Engineer: The target is an ArsR/SmtB family metalloregulator transcription factor from Thermomicrobia: MGTHEEMDLITGETPRGGEVDQGALHPRLGRRFARRVEPQEARRQAELLAKYFRGLTDVTRLRILDLLIREGELNVSELVERLDQPQGRVSSHLACLRDCGYVSARREGKFVYYRVADQRVPLLLALAKDMLADHAEAIIACTRM

The starting binder is an antibody Fv: VH: EVKLVESEGGLVQPGSSMKFSCTASGFTFSDDWMAWVRQVPGKGLEWVANIGASGRRKDYLDSLKSRFIISRDNAKNILYLQMSSLKSEDTATYYCARVDMYIGRFYWGQGTTLTVSS VL: DIVMTQSQKFMSTSVGDRVSVTCKASQNIHISVAWYQQKPGQSPKALIYSASFRFSGVPDRFTGSGSGTDFTLTINNVQSEDLAYFCQQSNLFRYTFGGGTKLEIK

Where does it sit?

Analyst: Every structure and binding effect here is computed, not measured. Binder residues carry HC or LC for heavy or light chain, unprefixed residues are the target's, and numbering is sequential along each chain. HC loops meet Arg70, Glu71 and Glu78, with HC Tyr102 between the helices bearing Ile69 and Leu125. LC loops cover Arg115 to Arg120.

Engineer: The first candidate is HC G52S + HC Y102E + LC S32D. HC Gly52 grazes Arg70, LC Ser32 rests against Gln119, and HC Tyr102 hydrogen-bonds to Asp66 and Lys129 amid Ile69, Pro122, Leu125 and Ala126. Does this favour binding?

Analyst: It is predicted to disfavour binding heavily, so the start stays. No reliable pose emerges. Glutamate probably suits that hydrophobic patch poorly, though its effect isn't isolated.

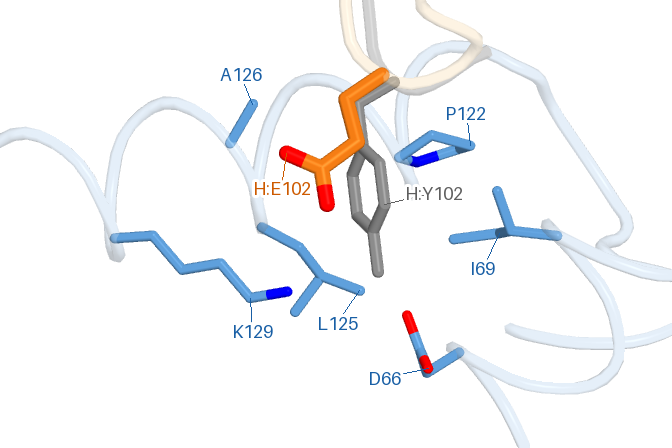
HC Y102E is overlaid on the earlier pose, old side chain gray and new orange, with target Asp66, Ile69, Leu125 and Lys129 in blue. Dashes in these pictures mark polar contacts in a single prediction; only those that persist from model to model count as bonds in the text.

Engineer: Take HC G52S + HC A53V + LC H30Q. HC Gly52 and HC Ala53 adjoin Arg70, the latter through a backbone hydrogen bond, and LC His30 lies against Arg120. Does binding rise?

Analyst: Yes, predicted binding rises, making this the running best. HC Ser52 hydrogen-bonds to Glu71, while HC Val53 and LC Gln30 keep their predecessors' contacts. Reaching Glu71 plausibly helps, but the substitutions share the credit.

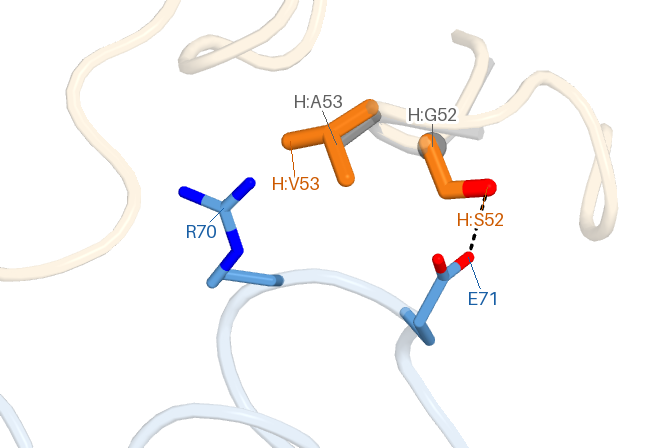
HC A53V + HC G52S are shown with target Arg70 and Glu71.

Engineer: What does HC D32Y + HC G104N do? HC Asp32 has no lasting contact, and HC Gly104 only brushes Gln119.

Analyst: It strengthens modelled binding and is carried forward. The pose moves, HC Asn104 hydrogen-bonds to Gln119, and HC Tyr32 finds no steady partner. The amide may help by reaching where glycine cannot.

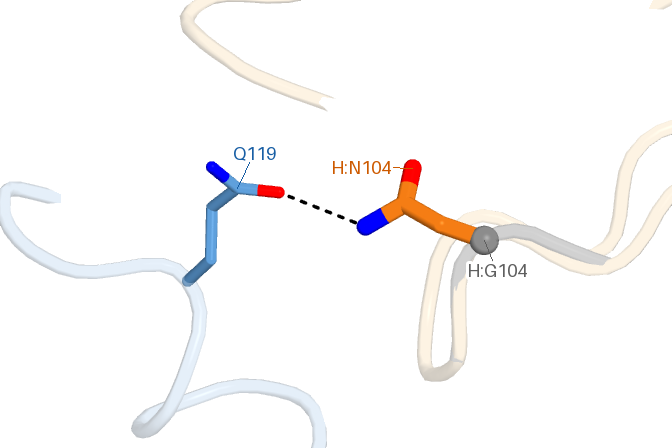
HC G104N appears beside target Gln119, with the old binder overlaid on the new pose.

Engineer: Consider LC I29V + LC S32T + LC F55L + LC S90L. Both serines now hydrogen-bond to Gln119, and the other residues lack steady contacts. Is binding favoured?

Analyst: It is, in the prediction, and this becomes the running best. LC Thr32 and LC Leu90 pack against Gln119 in an adjusted pose, LC Phe93 gains Glu73, and HC Asn104 loses its hydrogen bond. LC Val29 and LC Leu55 stay off the target. Enclosing Gln119 may matter more than bonding to its amide.

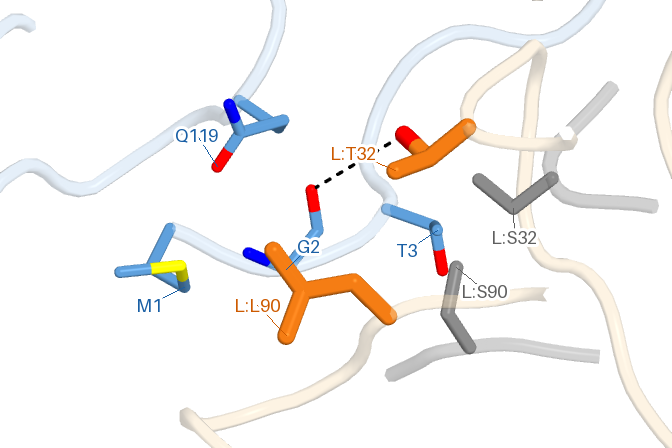
LC S90L + LC S32T are shown with target Gln119 and Met1 to Thr3.

Engineer: In HC S52A + HC R57Y + LC Q30H + LC F93N, the old serine bonds to Glu71, the arginine pairs with Glu73, the glutamine skims Asp118 and Arg120, and the phenylalanine covers Gly72, Glu73 and Arg115. Does binding rise?

Analyst: No, computed binding stays about flat, and the running best stands. HC Ala52 still touches Glu71, LC His30 meets Arg120, and HC Tyr57 lies over Gly72 and Glu73 while hydrogen-bonding to Arg115. LC Asn93 makes only faint contact. Gains and losses may cancel.

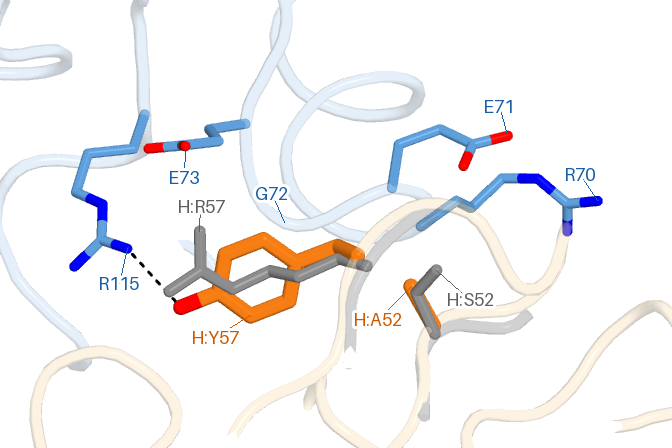
HC R57Y + HC S52A are shown with target Arg70 to Glu73 and Arg115.

Engineer: What does HC D31G + LC S50E do? HC Asp31 forms a salt bridge with Arg70, and LC Ser50 touches Leu123.

Analyst: It greatly weakens predicted binding and is dropped. HC Gly31 hardly reaches Arg70, and LC Glu50 sits against Leu123. Losing a charge pair and placing a carboxylate beside leucine could both be costly.

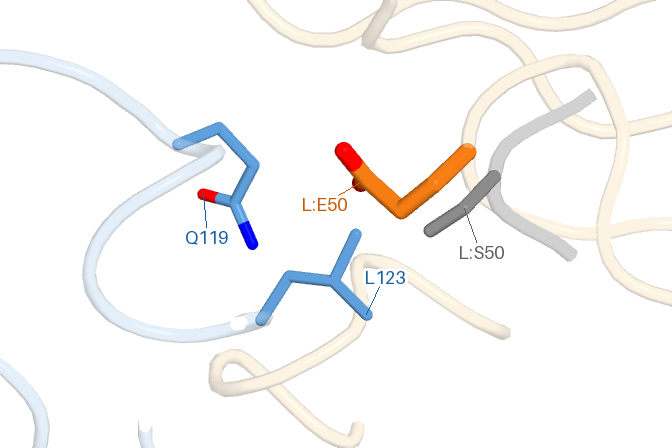
LC S50E is shown with target Gln119 and Leu123.

Engineer: Next is HC S52G + HC R57F + LC Q30H + LC L90S. In order, the old residues bond to Glu71, pair with Glu73, skim Asp118 and Arg120, and press on Gln119. Favourable or unfavourable?

Analyst: Unfavourable for modelled binding, so it isn't kept. HC Gly52 loses Glu71, HC Phe57 covers Gly72 and Glu73 without a salt bridge, and LC Ser90 scarcely meets Gln119. LC His30 hydrogen-bonds to Arg120, which apparently cannot compensate.

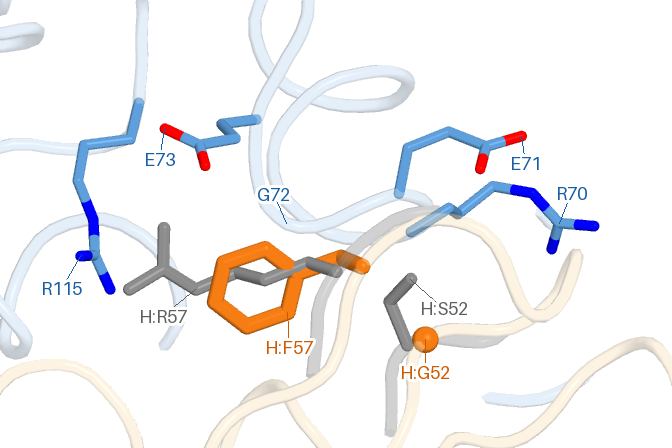
HC R57F + HC S52G appear with target Arg70 to Glu73 and Arg115, the old binder overlaid on the new pose.

Engineer: Does binding rise after HC D31K + LC I31F + LC T32S? HC Asp31 pairs with Arg70, LC Ile31 lies against Arg120, and LC Thr32 against Gln119.

Analyst: No, it is predicted to fall, and the running best holds. HC Lys31 offers Arg70 a backbone hydrogen bond instead of the salt bridge, LC Phe31 keeps Arg120, and LC Ser32 nearly loses Gln119. Charge reversal and thinner packing are likely causes.

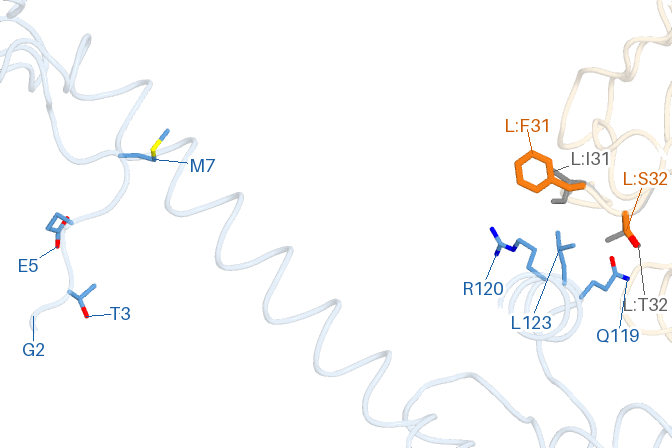
LC I31F + LC T32S are shown with target residues including Gln119, Arg120 and Leu123.

Engineer: What about HC R57Y + LC Q30G + LC F53E? HC Arg57 pairs with Glu73, LC Gln30 skims Asp118 and Arg120, and LC Phe53 rests on Leu127.

Analyst: Expected binding weakens sharply, with no dependable pose, so it is discarded. HC Tyr57 also occurs in the candidate that holds level, which points suspicion toward the charge beside Leu127 or a loop loosened by glycine.

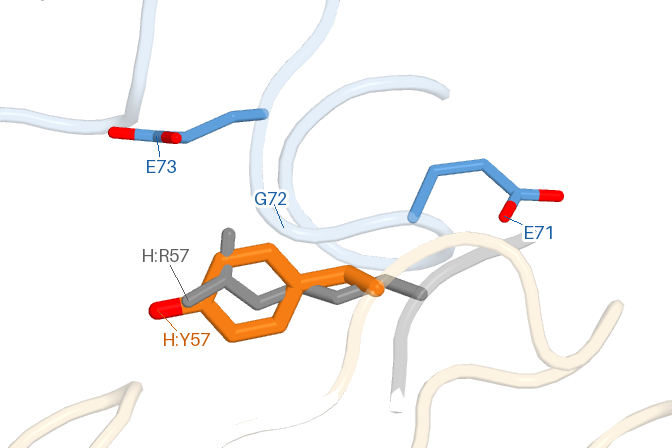
HC R57Y is shown with target Glu71, Gly72 and Glu73.

Engineer: Does HC V53K + LC N91H favour binding? HC Val53 packs against Arg70 and bonds to its backbone, while LC Asn91 has no steady partner.

Analyst: It strongly disfavours predicted binding and is set aside. The pose is too uncertain to read. Lysine may repel Arg70, or histidine may disturb its own loop.

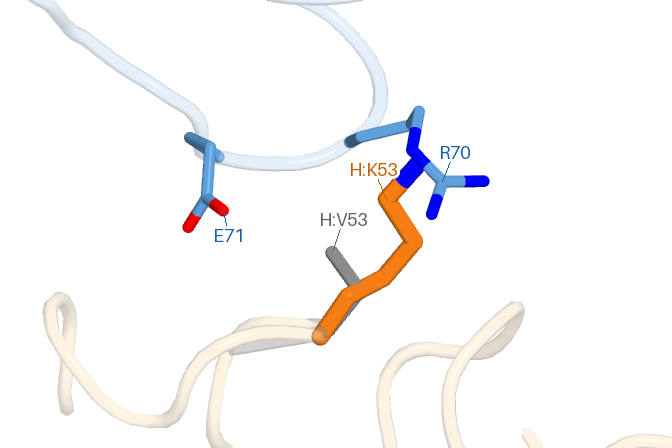
HC V53K is overlaid on the earlier pose beside target Arg70 and Glu71.

Engineer: Take HC S54L + LC V29A + LC F93Y. HC Ser54 hydrogen-bonds to Glu71, LC Val29 is off the target, and LC Phe93 covers Gly72, Glu73 and Arg115. Does binding rise?

Analyst: No, computed binding falls steeply, so nothing is kept. HC Leu54 only grazes Glu71, and LC Tyr93 retains just Gly72. HC Ser52 also loses its Glu71 bond, and HC Arg56 lets go of Glu73 and Leu74, suggesting that the whole loop is unsettled.

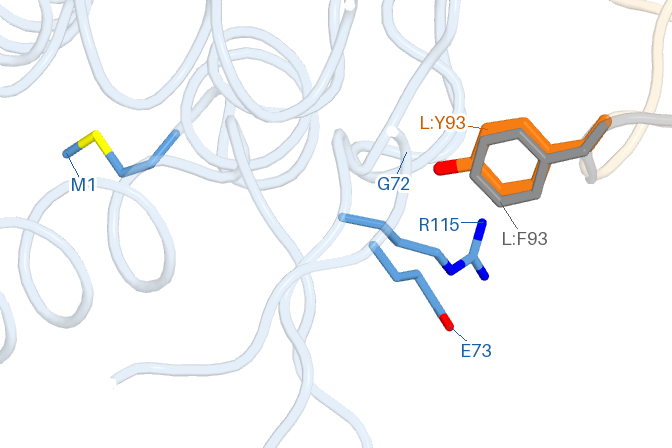
LC F93Y is shown with target Met1, Gly72, Glu73 and Arg115.

Engineer: What does LC Q30H + LC T32S + LC L90S do? The glutamine brushes Asp118 and Arg120, and the threonine and leucine both touch Gln119.

Analyst: These reversions weaken modelled binding and aren't adopted. LC His30 meets Arg120 and LC Ser32 still touches Gln119, but LC Ser90 hardly does, and HC Met101 loses its backbone bond to Gln119. That fits a preference for bulk around this target residue.

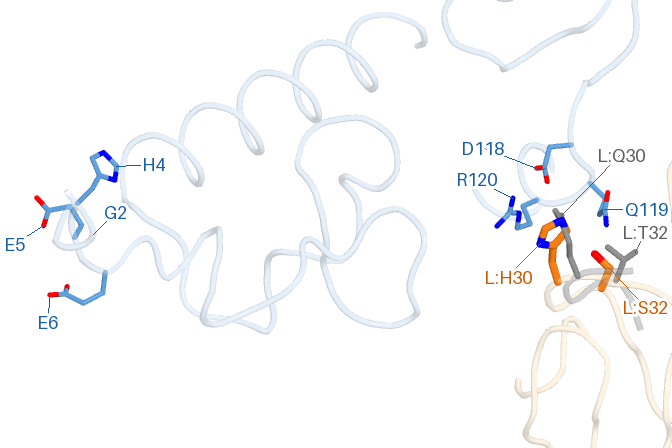
LC Q30H + LC T32S are shown with target residues including Asp118, Gln119 and Arg120.

Engineer: Consider HC Y102G + LC N28Q + LC L92Y. HC Tyr102 spans the hydrophobic patch to Asp66 and Lys129, LC Asn28 lacks steady contact, and LC Leu92 touches Arg115. Is binding favoured?

Analyst: It is heavily disfavoured in the prediction, leaving the running best unchanged. HC Gly102 merely skims Pro122, Leu123 and Ala126, and the LC loses packing against Leu123 and Leu127. LC Tyr92 touches Arg115 and Gln119, but vacating the patch probably outweighs that.

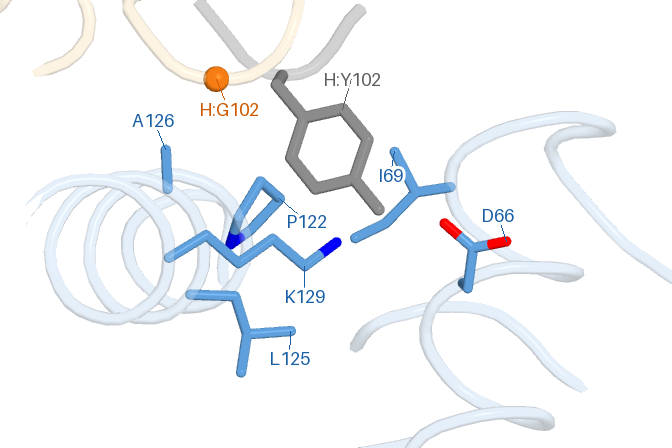
HC Y102G is shown with target Asp66, Ile69, Pro122, Leu125, Ala126 and Lys129.

Engineer: Does binding rise with HC S54K + LC Q30V + LC S50V? HC Ser54 bonds to Glu71, LC Gln30 skims Asp118 and Arg120, and LC Ser50 touches Leu123.

Analyst: No, predicted binding drops a long way, and the candidate is rejected. HC Lys54 lands near the like-charged Arg82, and HC Ser52 loses its Glu71 bond. LC Val30 grazes Arg120 and LC Val50 keeps Leu123, so repulsion and lost hydrogen bonds seem the likelier problem.

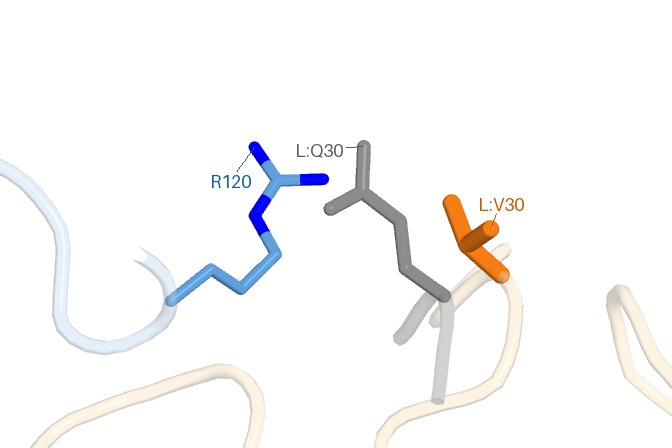
LC Q30V appears beside target Arg120, with the old binder overlaid on the new pose.

Engineer: What does HC Y102F + LC I31V do? The tyrosine packs between the helices and bonds to Asp66 and Lys129, and the isoleucine lies against Arg120.

Analyst: It weakens computed binding and isn't retained. HC Phe102 preserves the ring packing and a backbone bond to Leu123, and LC Val31 keeps Arg120. The Asp66 and Lys129 bonds vanish, suggesting that the hydroxyl matters, although the valine may contribute.

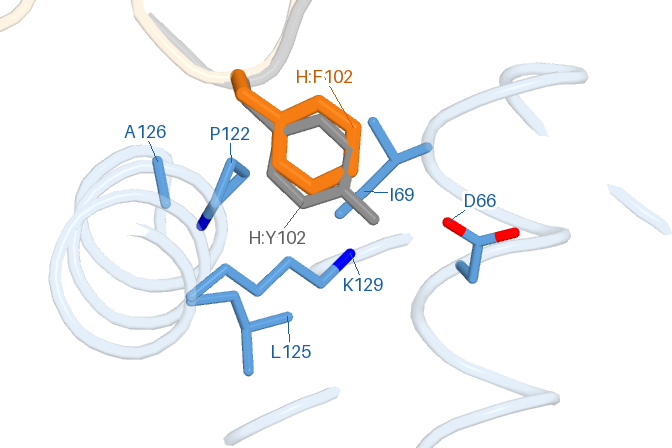
HC Y102F is shown with target Asp66, Ile69, Pro122, Leu125, Ala126 and Lys129.

Engineer: In HC V53L + HC R57E + LC S50E, the old residues contact Arg70, Glu73 and Leu123 respectively. Does this favour binding?

Analyst: It is predicted to disfavour binding severely and goes no further. Without a trustworthy pose, I can only infer that HC Glu57 repels Glu73 and that LC Glu50 suits Leu123 poorly.

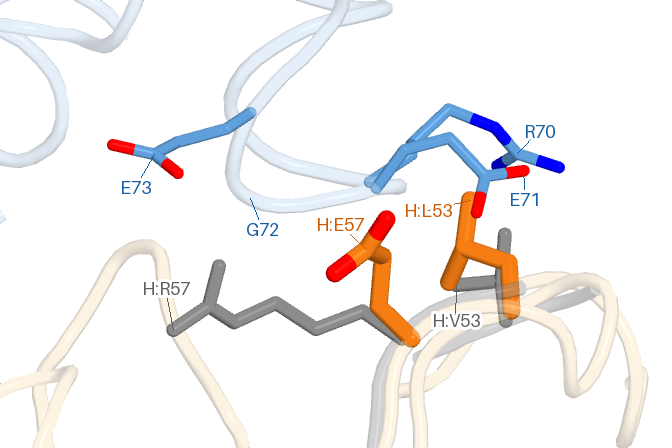
HC R57E + HC V53L are overlaid on the earlier pose beside target Arg70 to Glu73.

Engineer: Does binding rise after HC S52G + LC Q30H? The serine packs against and bonds to Glu71, and the glutamine brushes Asp118 and Arg120.

Analyst: No, modelled binding falls, and the running best stays. HC Gly52 and HC Trp33 both lose Glu71, while LC His30 meets Arg120. The level candidate has that histidine with HC Ala52, so a small side chain may matter more than its hydroxyl, though other substitutions cloud the comparison.

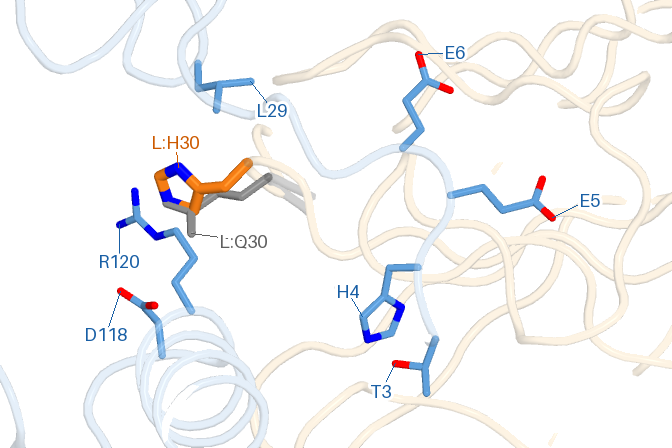
LC Q30H is shown with target residues including Asp118 and Arg120.

Engineer: Which design is best overall?

Analyst: The one combining HC D32Y + HC G52S + HC A53V + HC G104N with LC I29V + LC H30Q + LC S32T + LC F55L + LC S90L. It is predicted to bind far better than the start, with a confidently modelled interface.

Its sequence is: VH: EVKLVESEGGLVQPGSSMKFSCTASGFTFSDYWMAWVRQVPGKGLEWVANISVSGRRKDYLDSLKSRFIISRDNAKNILYLQMSSLKSEDTATYYCARVDMYINRFYWGQGTTLTVSS VL: DIVMTQSQKFMSTSVGDRVSVTCKASQNVQITVAWYQQKPGQSPKALIYSASFRLSGVPDRFTGSGSGTDFTLTINNVQSEDLAYFCQQLNLFRYTFGGGTKLEIK

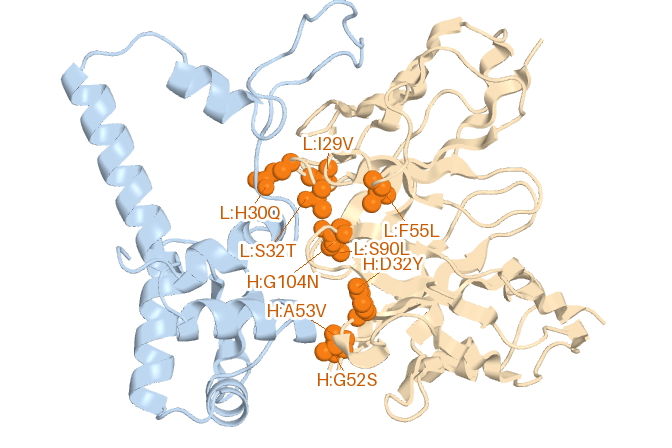
The whole final complex shows the target in pale blue and the binder in pale orange, with side chains that differ from the start as orange spheres.

Engineer: What does this target want from a binder?

Analyst: The substitutions come in groups, so single-position preferences are inferences. The predictions favour tyrosine at HC 102, its ring on the hydrophobic patch and its hydroxyl reaching Asp66 and Lys129. Around Arg70 to Glu78, they favour acidic HC Asp31, compact HC Val53 and small side chains at HC 52 and HC 54 facing Glu71, alongside the unvaried HC Trp33 and HC Arg56. HC Arg57 complements Glu73, though tyrosine may serve.

On the LC, they favour packing: LC Thr32 and LC Leu90 around Gln119, LC Ile31 on Arg120, LC Phe53 on Leu127, and LC Leu92 and LC Phe93 by Arg115. They argue against acids facing Leu123, Leu127 or Glu73, lysines near Arg70 or Arg82, bulk at HC 54, and removing the ring at HC 102.